# Designing an antibody Fv against phytanoyl-CoA dioxygenase

Our target is phytanoyl-CoA dioxygenase from Mesangiospermae.

Target sequence: MFVVHIISANKFIQPGISGEAVPHQDNSFLFTDPPSCTGLWLALEDATITNGCLWAIPGSHKYGLKRRFIRDENGVHFNHPSPSYDHKDFVPLEVKAGSLVVIHGDLIHQSFENKSPNSRHALSLNVVDTNGHV

Starting heavy (HC) and light (LC) variable domains, each numbered sequentially: VH: QVQLQESGGGLVNLGGSMTLSCVASGFTFNNHYMSWVRQTPEKTLELVAAISGALGTKYYPDTLKGRVTISRDNAKKTLYLQMSSLNFEDTALYYCARLPIPPNDEAYWGQGTTVTVSS VL: DIELTQSPPSLPVSLGDQVSISCRSSQSLLSSYSGNDLHWYLQKPGQSPKLVIYKVSNRASGVPDRFSGSGSGTDFTLKISRVAAEDLGLYFCSQSAKIPPTFGSGTKLEIK

A model of the two together, with the target as the first chain:
């Protein structure tokens, strides 16, 4: 795999230590016009409900981007208030070690703190189309 | 509405074995961490076993490892607990429970099924 | 495992009293994301435990506002501002901050 396309794709690489993340869409933070972010999440160990697996609202990518994280004269902030999400709409994505989860940039997803006594590692990478205009 | 119904308790001889069952309804069973929690005659609550959702990853307290097995049948929405080498300290009321593990801020417990170990 | 110690173990009351139940954790329950995952259950005689308070201070559905919770880190308190007959029973604190979830020793709320 050549690293050159990753660099030329203007990629934001996020090292994959499993952490907490509130419900979000990746296109809110890695916006292009048109939106193009694809998340790659590689489980290095089994990912479960108790050690920080991903959770997603199935099909939520079909309803578009809800807000953007922007910079303007008022600083850095979201352009809309956070949507309200029902916990019951989220499905846990429990996966075996070695699984790759591919995340649409408009998919609503989250993760939780690892509550187990063992470390849980994942490698994540977000890829955007550099032909889009920011 | 969420419901959990345990069964399989009763009188069992010292050193014996038994299997408890819990039928779940009113929620998407395979998306939830599920637990067996027992209440001793002294009213102490303690976790006996737990199991993750779709992967079925199991947890046991060290003091119970080798003697208990938790399993789930997601198609039947049923949680199981197999216990062996039972001793008097296993006498308790056994609950099937969905505990408040994020994102869930709710807890649900069945009615419990009593296990009595006798000589 | 995280040990939860409740006090007092028994709390005789008259109806209408204000009462407090203490729960002390052997380790901090603070989380950078979710805050403190400390919960309170009420078990009435012959019934299963029912959630009263979740995440320290949030009332479960259907729980009256005379119930309140407070605390952080290792020290937590459940208060009942005016005890009613339906509030009598056995109270447990519980933590889900670390696996395995654990339960407090219990506090029996009963009429004098």
């Amino acid at each position: 795999m050549f690293v050159v396309h990753i660099i030329s794709a203007n990629k934001f690489i996020q090292p994959g230590i499993s952490g907490e993340a509130v419900p979000h869409q990746d296109n809110s933070f890695l916006f292009t016009d048109p939106p193009s972010c694809t998340g790659l999440w590689l489980a290095l160990e089994d990912a479960t409900i108790t050690n920080g697996c991903l959770w997603a609202i199935p099909g939520s990518h079909k309803y578009g981007l809800k807000r953007r994280f922007i910079r303007d004269e008022n600083g850095v902030h979201f352009n809309h208030p956070s949507p309200s999400y029902d916990h019951k709409d989220f499905v846990p994505l429990e996966v075996k070690a070695g699984s790759l989860v591919v995340i649409h940039g408009d998919l609503i997803h989250q993760s939780f703190e690892n509550k187990s006594p063992n470390s849980r590692h994942a490698l994540s990478l977000n890829v955007v189309d550099t032909n889009g205009h920011v | 509405q969420v419901q959990l119904q345990e069964s399989g308790g009763g009188l069992v001889n010292l050193g014996g074995s038994m299997t408890l069952s819990c039928v779940a309804s009113g929620f998407t069973f395979n998306n939830h961490y599920m637990s067996w929690v027992r209440q001793t005659p002294e009213k102490t609550l303690e976790l006996v076993a737990a199991i993750s959702g779709a992967l079925g990853t199991k947890y046991y307290p060290d003091t119970l490892k080798g003697r208990v097995t938790i399993s789930r049948d997601n198609a039947k929405k049923t949680l199981y607990l197999q216990m062996s080498s039972l001793n008097f300290e296993d006498t308790a009321l056994y609950y099937c429970a969905r505990l408040p593990i994020p994102p869930n801020d709710e807890a649900y417990w069945g009615q419990g099924t009593t296990v009595t170990v006798s000589s | 495992d995280i040990e939860l110690t409740q006090s007092p173990p028994s709390l005789p009351v008259s109806l209408g009293d204000q009462v407090s139940i203490s729960c002390r954790s052997s380790q901090s329950l603070l989380s950078s994301y979710s805050g403190n995952d400390l919960h309170w259950y009420l078990q009435k005689p012959g019934q299963s435990p029912k959630l009263v308070i979740y995440k320290v201070s949030n009332r479960a559905s259907g729980v009256p506002d005379r119930f309140s919770g407070s605390g952080s880190g290792t020290d937590f308190t459940l208060k009942i501002s005016r005890v009613a007959a339906e509030d009598l029973g056995l109270y447990f604190c519980s933590q889900s901050a670390k696996i395995p979830p654990t339960f407090g020793s219990g506090t029996k709320l009963e009429i004098k």

Plausible as they may be, the structures and binding effects here are all predictions, not measurements.

## HC S52T

Let's begin in CDR-H2 with HC S52T, where the serine hydrogen-bonds to target E94. All told, the variant is predicted to bind more strongly. Threonine keeps that bond and also packs against target T48, probably thanks to its extra methyl group. This design becomes the incumbent, the one to beat.

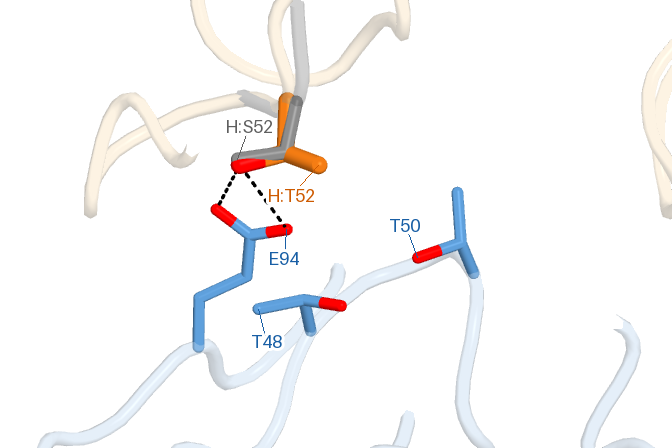
HC S52T with target T48, T50 and E94; in close-ups the old side chain is gray, the new one orange and the target blue. In every panel, a dashed line is a polar contact in that particular model; a bond that most other predictions lack is treated as absent in the text.

## HC P103L

Next is HC P103L in CDR-H3, where proline rests against target W55, H87 and F112. When we assess it, the design outperforms the incumbent in predicted binding, so we keep it. Leucine holds H87 and F112, while HC P102 takes over W55. Both HC P102 and LC A97 lose contact with target K115. Perhaps a longer hydrophobic side chain fits this aromatic patch better.

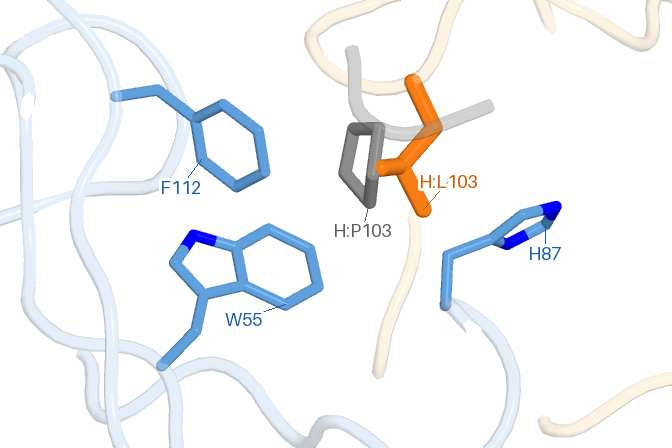
HC P103L with target W55, H87 and F112.

## HC L55N, HC L103F, LC S31G and LC Y33A

Now we combine HC L55N and L103F with LC S31G and Y33A. HC L55 lies against target D46 and E94 through K96, and HC L103 against H87 and F112. LC S31 hydrogen-bonds to target E113, and LC Y33 touches E20 and V22.

The predicted effect: much weaker binding. No reliable pose emerges. Three replacements remove hydrophobic surface or a hydroxyl and one adds bulk, but we cannot single out a cause.

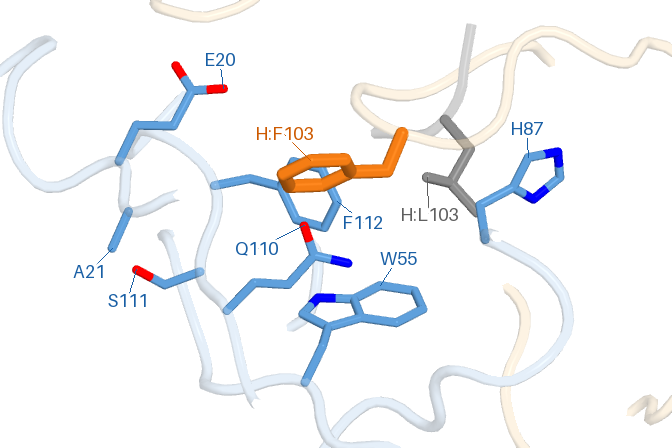
HC L103F, laid onto the earlier pose, with target residues including W55, H87 and F112.

## HC L55Y

Take HC L55Y alone. Besides the packing we just saw, this leucine makes a backbone hydrogen bond to target E94. Applied to the incumbent, the replacement strongly disfavors predicted binding. The model cannot place the binder with confidence; a rigid ring may be too large here.

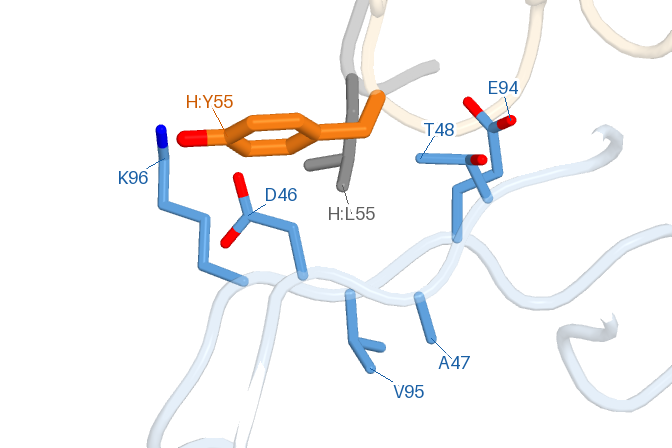
HC L55Y, laid onto the earlier pose, with target D46–T48 and E94–K96.

## LC S96P

Over in CDR-L3, LC S96P replaces a serine whose backbone hydrogen-bonds to target K115. All told, we expect this variant to bind far more weakly. We get no trustworthy pose. Proline restricts the backbone and may bend the loop away from that bond.

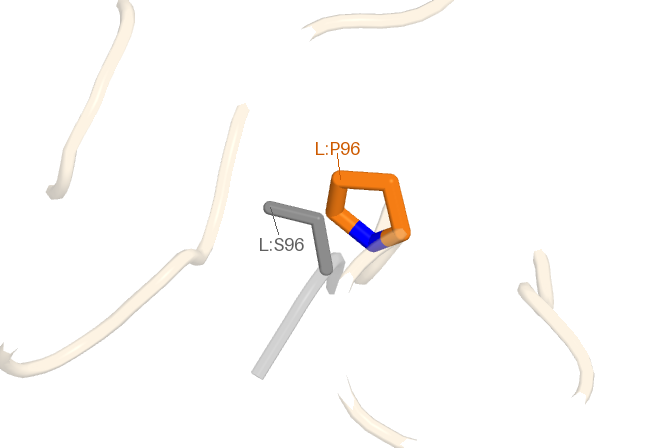
LC S96P, laid onto the earlier pose, with no target residue close enough to draw.

## HC A54K, HC I101L, HC P102Y and LC D37N

This design joins HC A54K, I101L and P102Y with LC D37N. The HC A54 backbone bonds to target E94, HC I101 just grazes I49 and K115, and HC P102 sits on I49, W55 and F112. LC D37 forms a salt bridge with target K115.

On assessment, the design beats the incumbent in predicted binding, and all four replacements carry forward. HC K54 keeps the backbone bond. HC L101 packs against target I49, T50 and K115, and its backbone bonds to K115. HC Y102 hydrogen-bonds to the backbone of target T50 and E113 while lying against F112, E113 and K115. LC N37 trades the salt bridge for a hydrogen bond. The better-seated CDR-H3 is a tempting explanation, but this design cannot divide the credit.

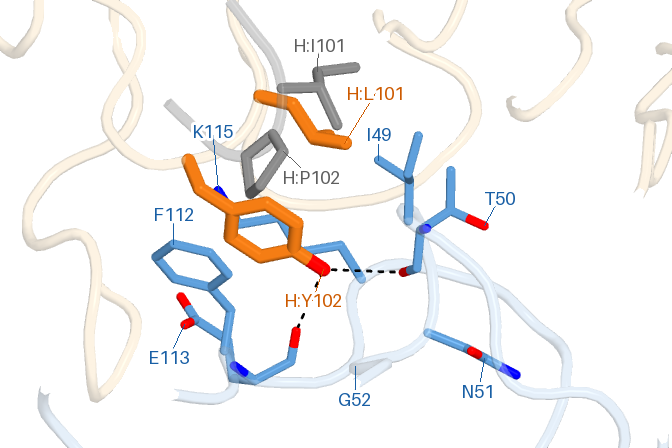
HC P102Y and I101L with target I49–G52, F112, E113 and K115.

## LC Y33K

With LC Y33K in CDR-L1, we replace a tyrosine that now touches target V22 and F112 and hydrogen-bonds to Q110. The modelled effect: binding stays about as it is. Lysine keeps Q110 and F112, loses V22, and bonds to the backbone of target A21 and S111. The new polar contacts may offset the lost packing. The incumbent stands.

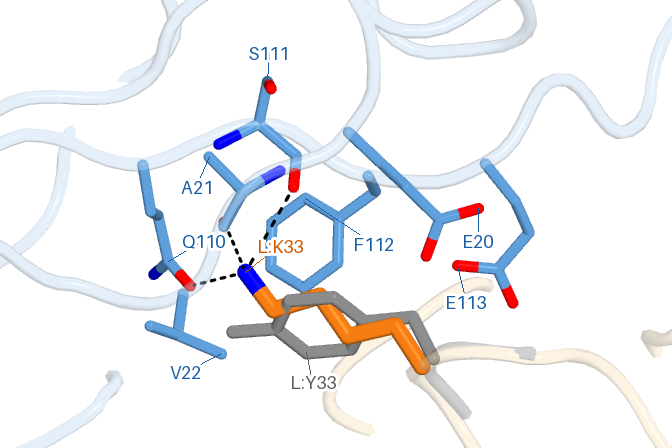
LC Y33K with target E20–V22 and Q110–E113.

## HC Y102P

HC Y102P restores proline in place of the tyrosine bridging target T50 and E113. Applied to the incumbent, it heavily disfavors computed binding. Proline returns to target I49, W55 and F112, without either hydrogen bond. HC L101 also loses I49 and T50, and HC T52 loses T50. Notice that this isolates the tyrosine: in this background it matters, probably by both gripping the target and positioning its neighbors.

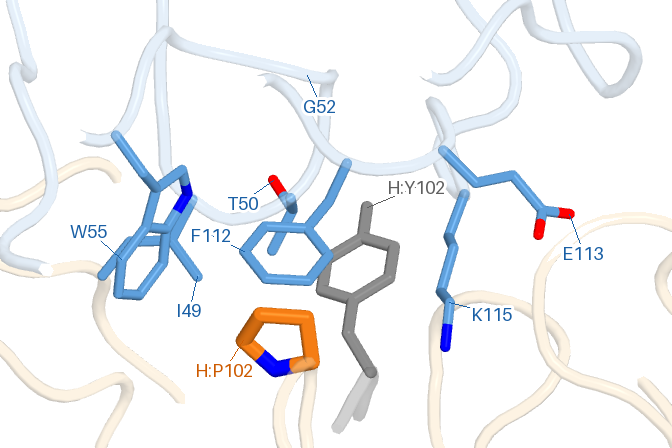
HC Y102P with target residues including T50, W55, F112 and E113.

## HC Y33F

In CDR-H1, HC Y33F removes the hydroxyl from a ring resting on target T50. All told, the variant is predicted to bind much like the incumbent, which we retain. Phenylalanine still covers T50, though HC L101 slips off target I49. The hydroxyl seems dispensable.

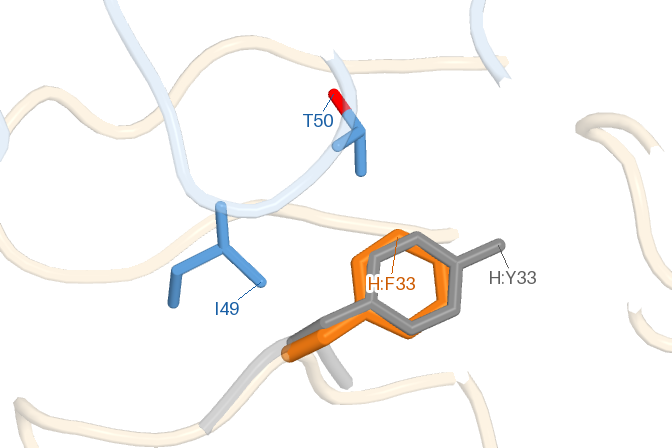
HC Y33F with target I49 and T50.

## HC N31K, HC Y102R, LC S31Y and LC S32K

Here we make HC N31K and Y102R with LC S31Y and S32K. HC N31 touches target P92, and HC Y102 bridges T50 and E113. LC S31 and S32 hydrogen-bond to target E113 and E20, respectively.

Once assessed, the design falls far below the incumbent in predicted binding. It has no dependable pose. Losing the tyrosine and crowding CDR-L1 are both plausible causes, and we cannot separate them.

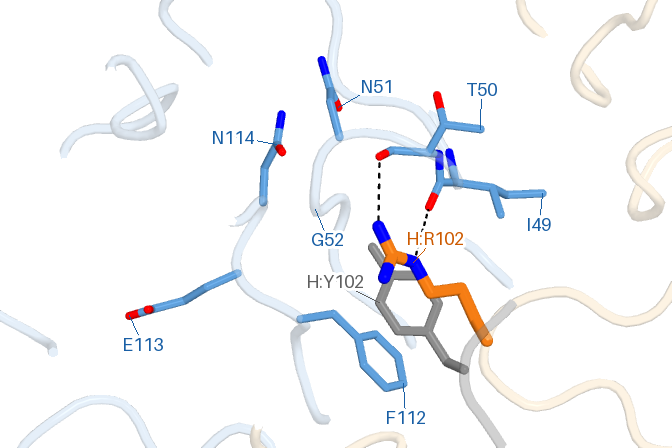
HC Y102R with target I49–G52 and F112–N114.

## HC G53R

Back in CDR-H2, HC G53R replaces a glycine whose backbone bonds to target E94. The predicted effect: greatly weakened binding. The pose becomes uncertain. You might expect arginine to suit a nearby glutamate, but such a close backbone approach probably leaves it no room.

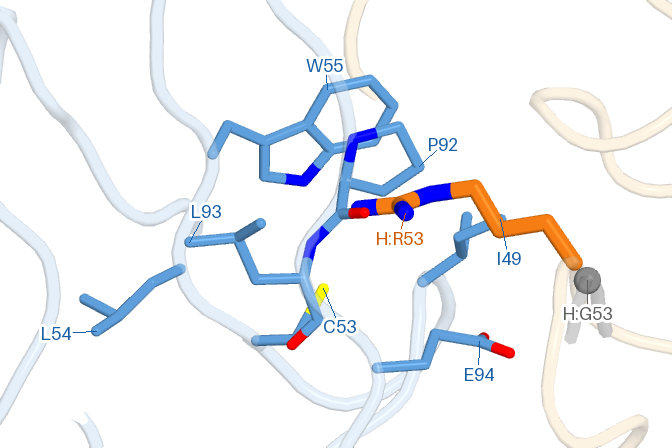
HC G53R, laid onto the earlier pose, with target residues including I49, W55, P92 and E94.

## LC S31N

Consider LC S31N, where serine both packs against and hydrogen-bonds to target E113. Applied to the incumbent, this replacement sharply disfavors predicted binding. Asparagine keeps the bond but loses the packing. Across the interface, HC Y102 gains target I49, T50 and G52, while HC L101 loses T50 and K115, backbone bond included. The larger side chain may unseat CDR-H3 indirectly.

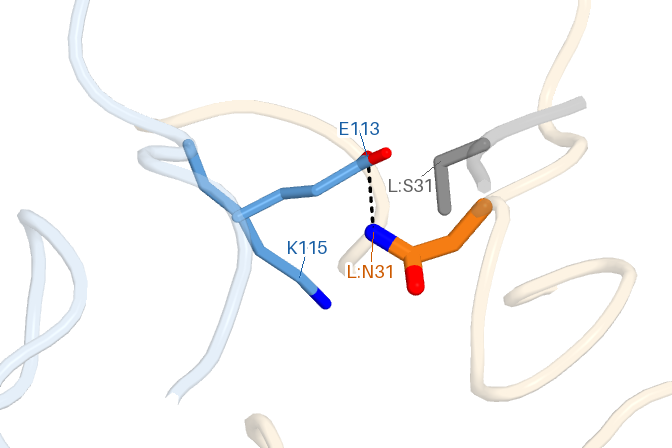
LC S31N with target E113 and K115.

## HC Y33T

HC Y33T removes the whole ring that lies on target T50. All told, we expect about the same binding, and the incumbent stays. Threonine only brushes target I49 and T50, and HC L101 stops packing against K115. Together with the phenylalanine result, this suggests the position contributes little.

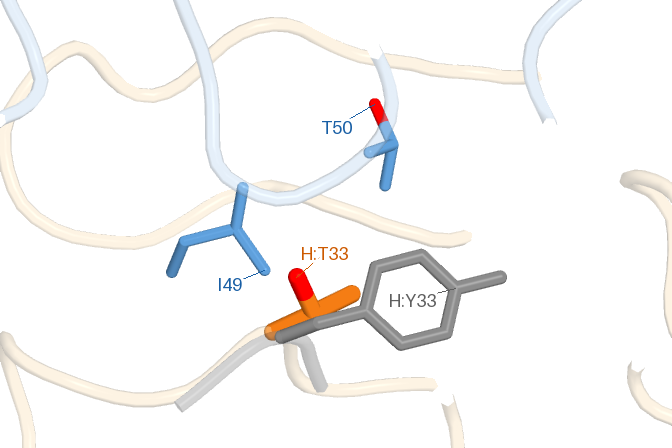
HC Y33T with target I49 and T50.

## HC N31K, HC T57R, HC Y59W and LC S32P

Now we try HC N31K, T57R and Y59W with LC S32P. HC N31 touches target P92, and HC T57 skims T48. HC Y59 hydrogen-bonds to target T50 and packs against T50, S116 and P117, while LC S32 bonds to E20.

When assessed, the design badly underperforms the incumbent in modelled binding. HC K31 adds target V91, and HC R57 gains a salt bridge to D46 and packs against T48. But HC W59 has no lasting contact, LC P32 hardly reaches target E20, and HC L101 lets go of K115. The losses apparently outweigh the gains, though no single replacement can be blamed.

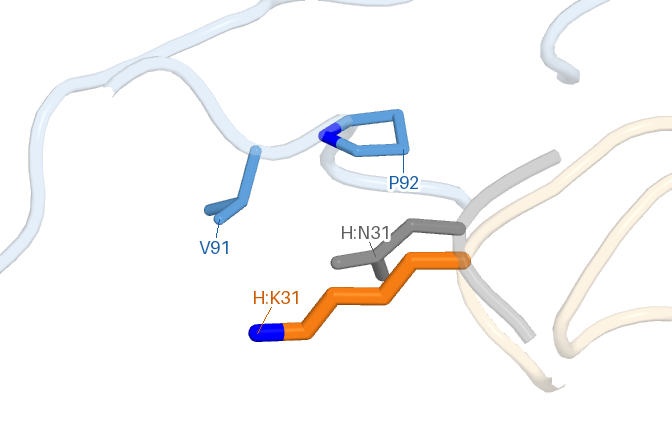
HC N31K with target V91 and P92.

## HC T57A

HC T57A shortens that threonine at the edge of target T48. The computed effect: essentially unchanged binding, so we keep the incumbent. Alanine makes the same glancing contact, and HC L101 loses its packing on target K115. The threonine seems to do little.

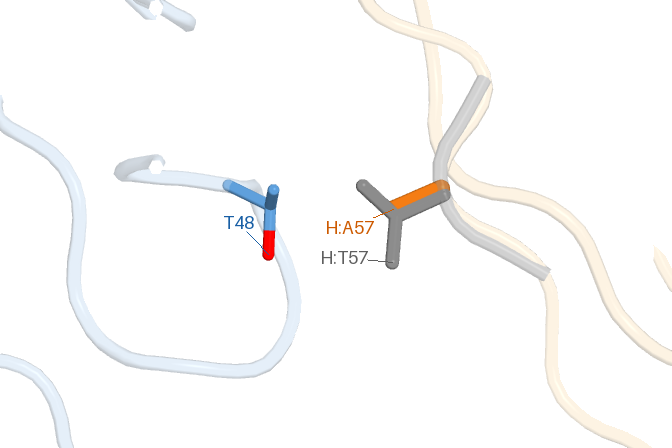
HC T57A with target T48.

## What this target wants

Our best design carries HC S52T, A54K, I101L, P102Y and P103L, plus LC D37N. It is predicted to bind far better than the start, with moderate confidence in the interface.

Final sequence: VH: QVQLQESGGGLVNLGGSMTLSCVASGFTFNNHYMSWVRQTPEKTLELVAAITGKLGTKYYPDTLKGRVTISRDNAKKTLYLQMSSLNFEDTALYYCARLPLYLNDEAYWGQGTTVTVSS VL: DIELTQSPPSLPVSLGDQVSISCRSSQSLLSSYSGNNLHWYLQKPGQSPKLVIYKVSNRASGVPDRFSGSGSGTDFTLKISRVAAEDLGLYFCSQSAKIPPTFGSGTKLEIK

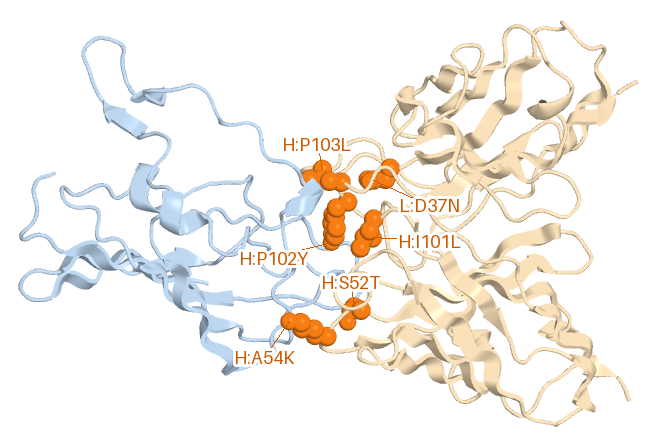
The final complex, target pale blue and binder pale orange, with side chains that differ from the start as orange spheres.

So what do the predictions favor? Around target E94, they favor a close-fitting CDR-H2: threonine at HC 52 for bonding and packing, glycine at HC 53, and leucine at HC 55. In CDR-H3, they favor tyrosine at HC 102 to bridge the backbone of target T50 and E113, and leucine at HC 103 against H87 and F112. At LC 31, a small serine suits target E113.

The favored design also surrounds target K115 with hydrogen bonds from HC L101 and LC S34, N37, S96 and I99, though most are not tested individually. HC 33, HC 57 and LC 33 tolerate the single replacements tried.

The predictions warn against bulk at HC 53, HC 55 and LC 31, and against proline at HC 102 or LC 96. And on this loop-rich surface, preserving close fit and backbone hydrogen bonds appears to matter more than adding a salt bridge.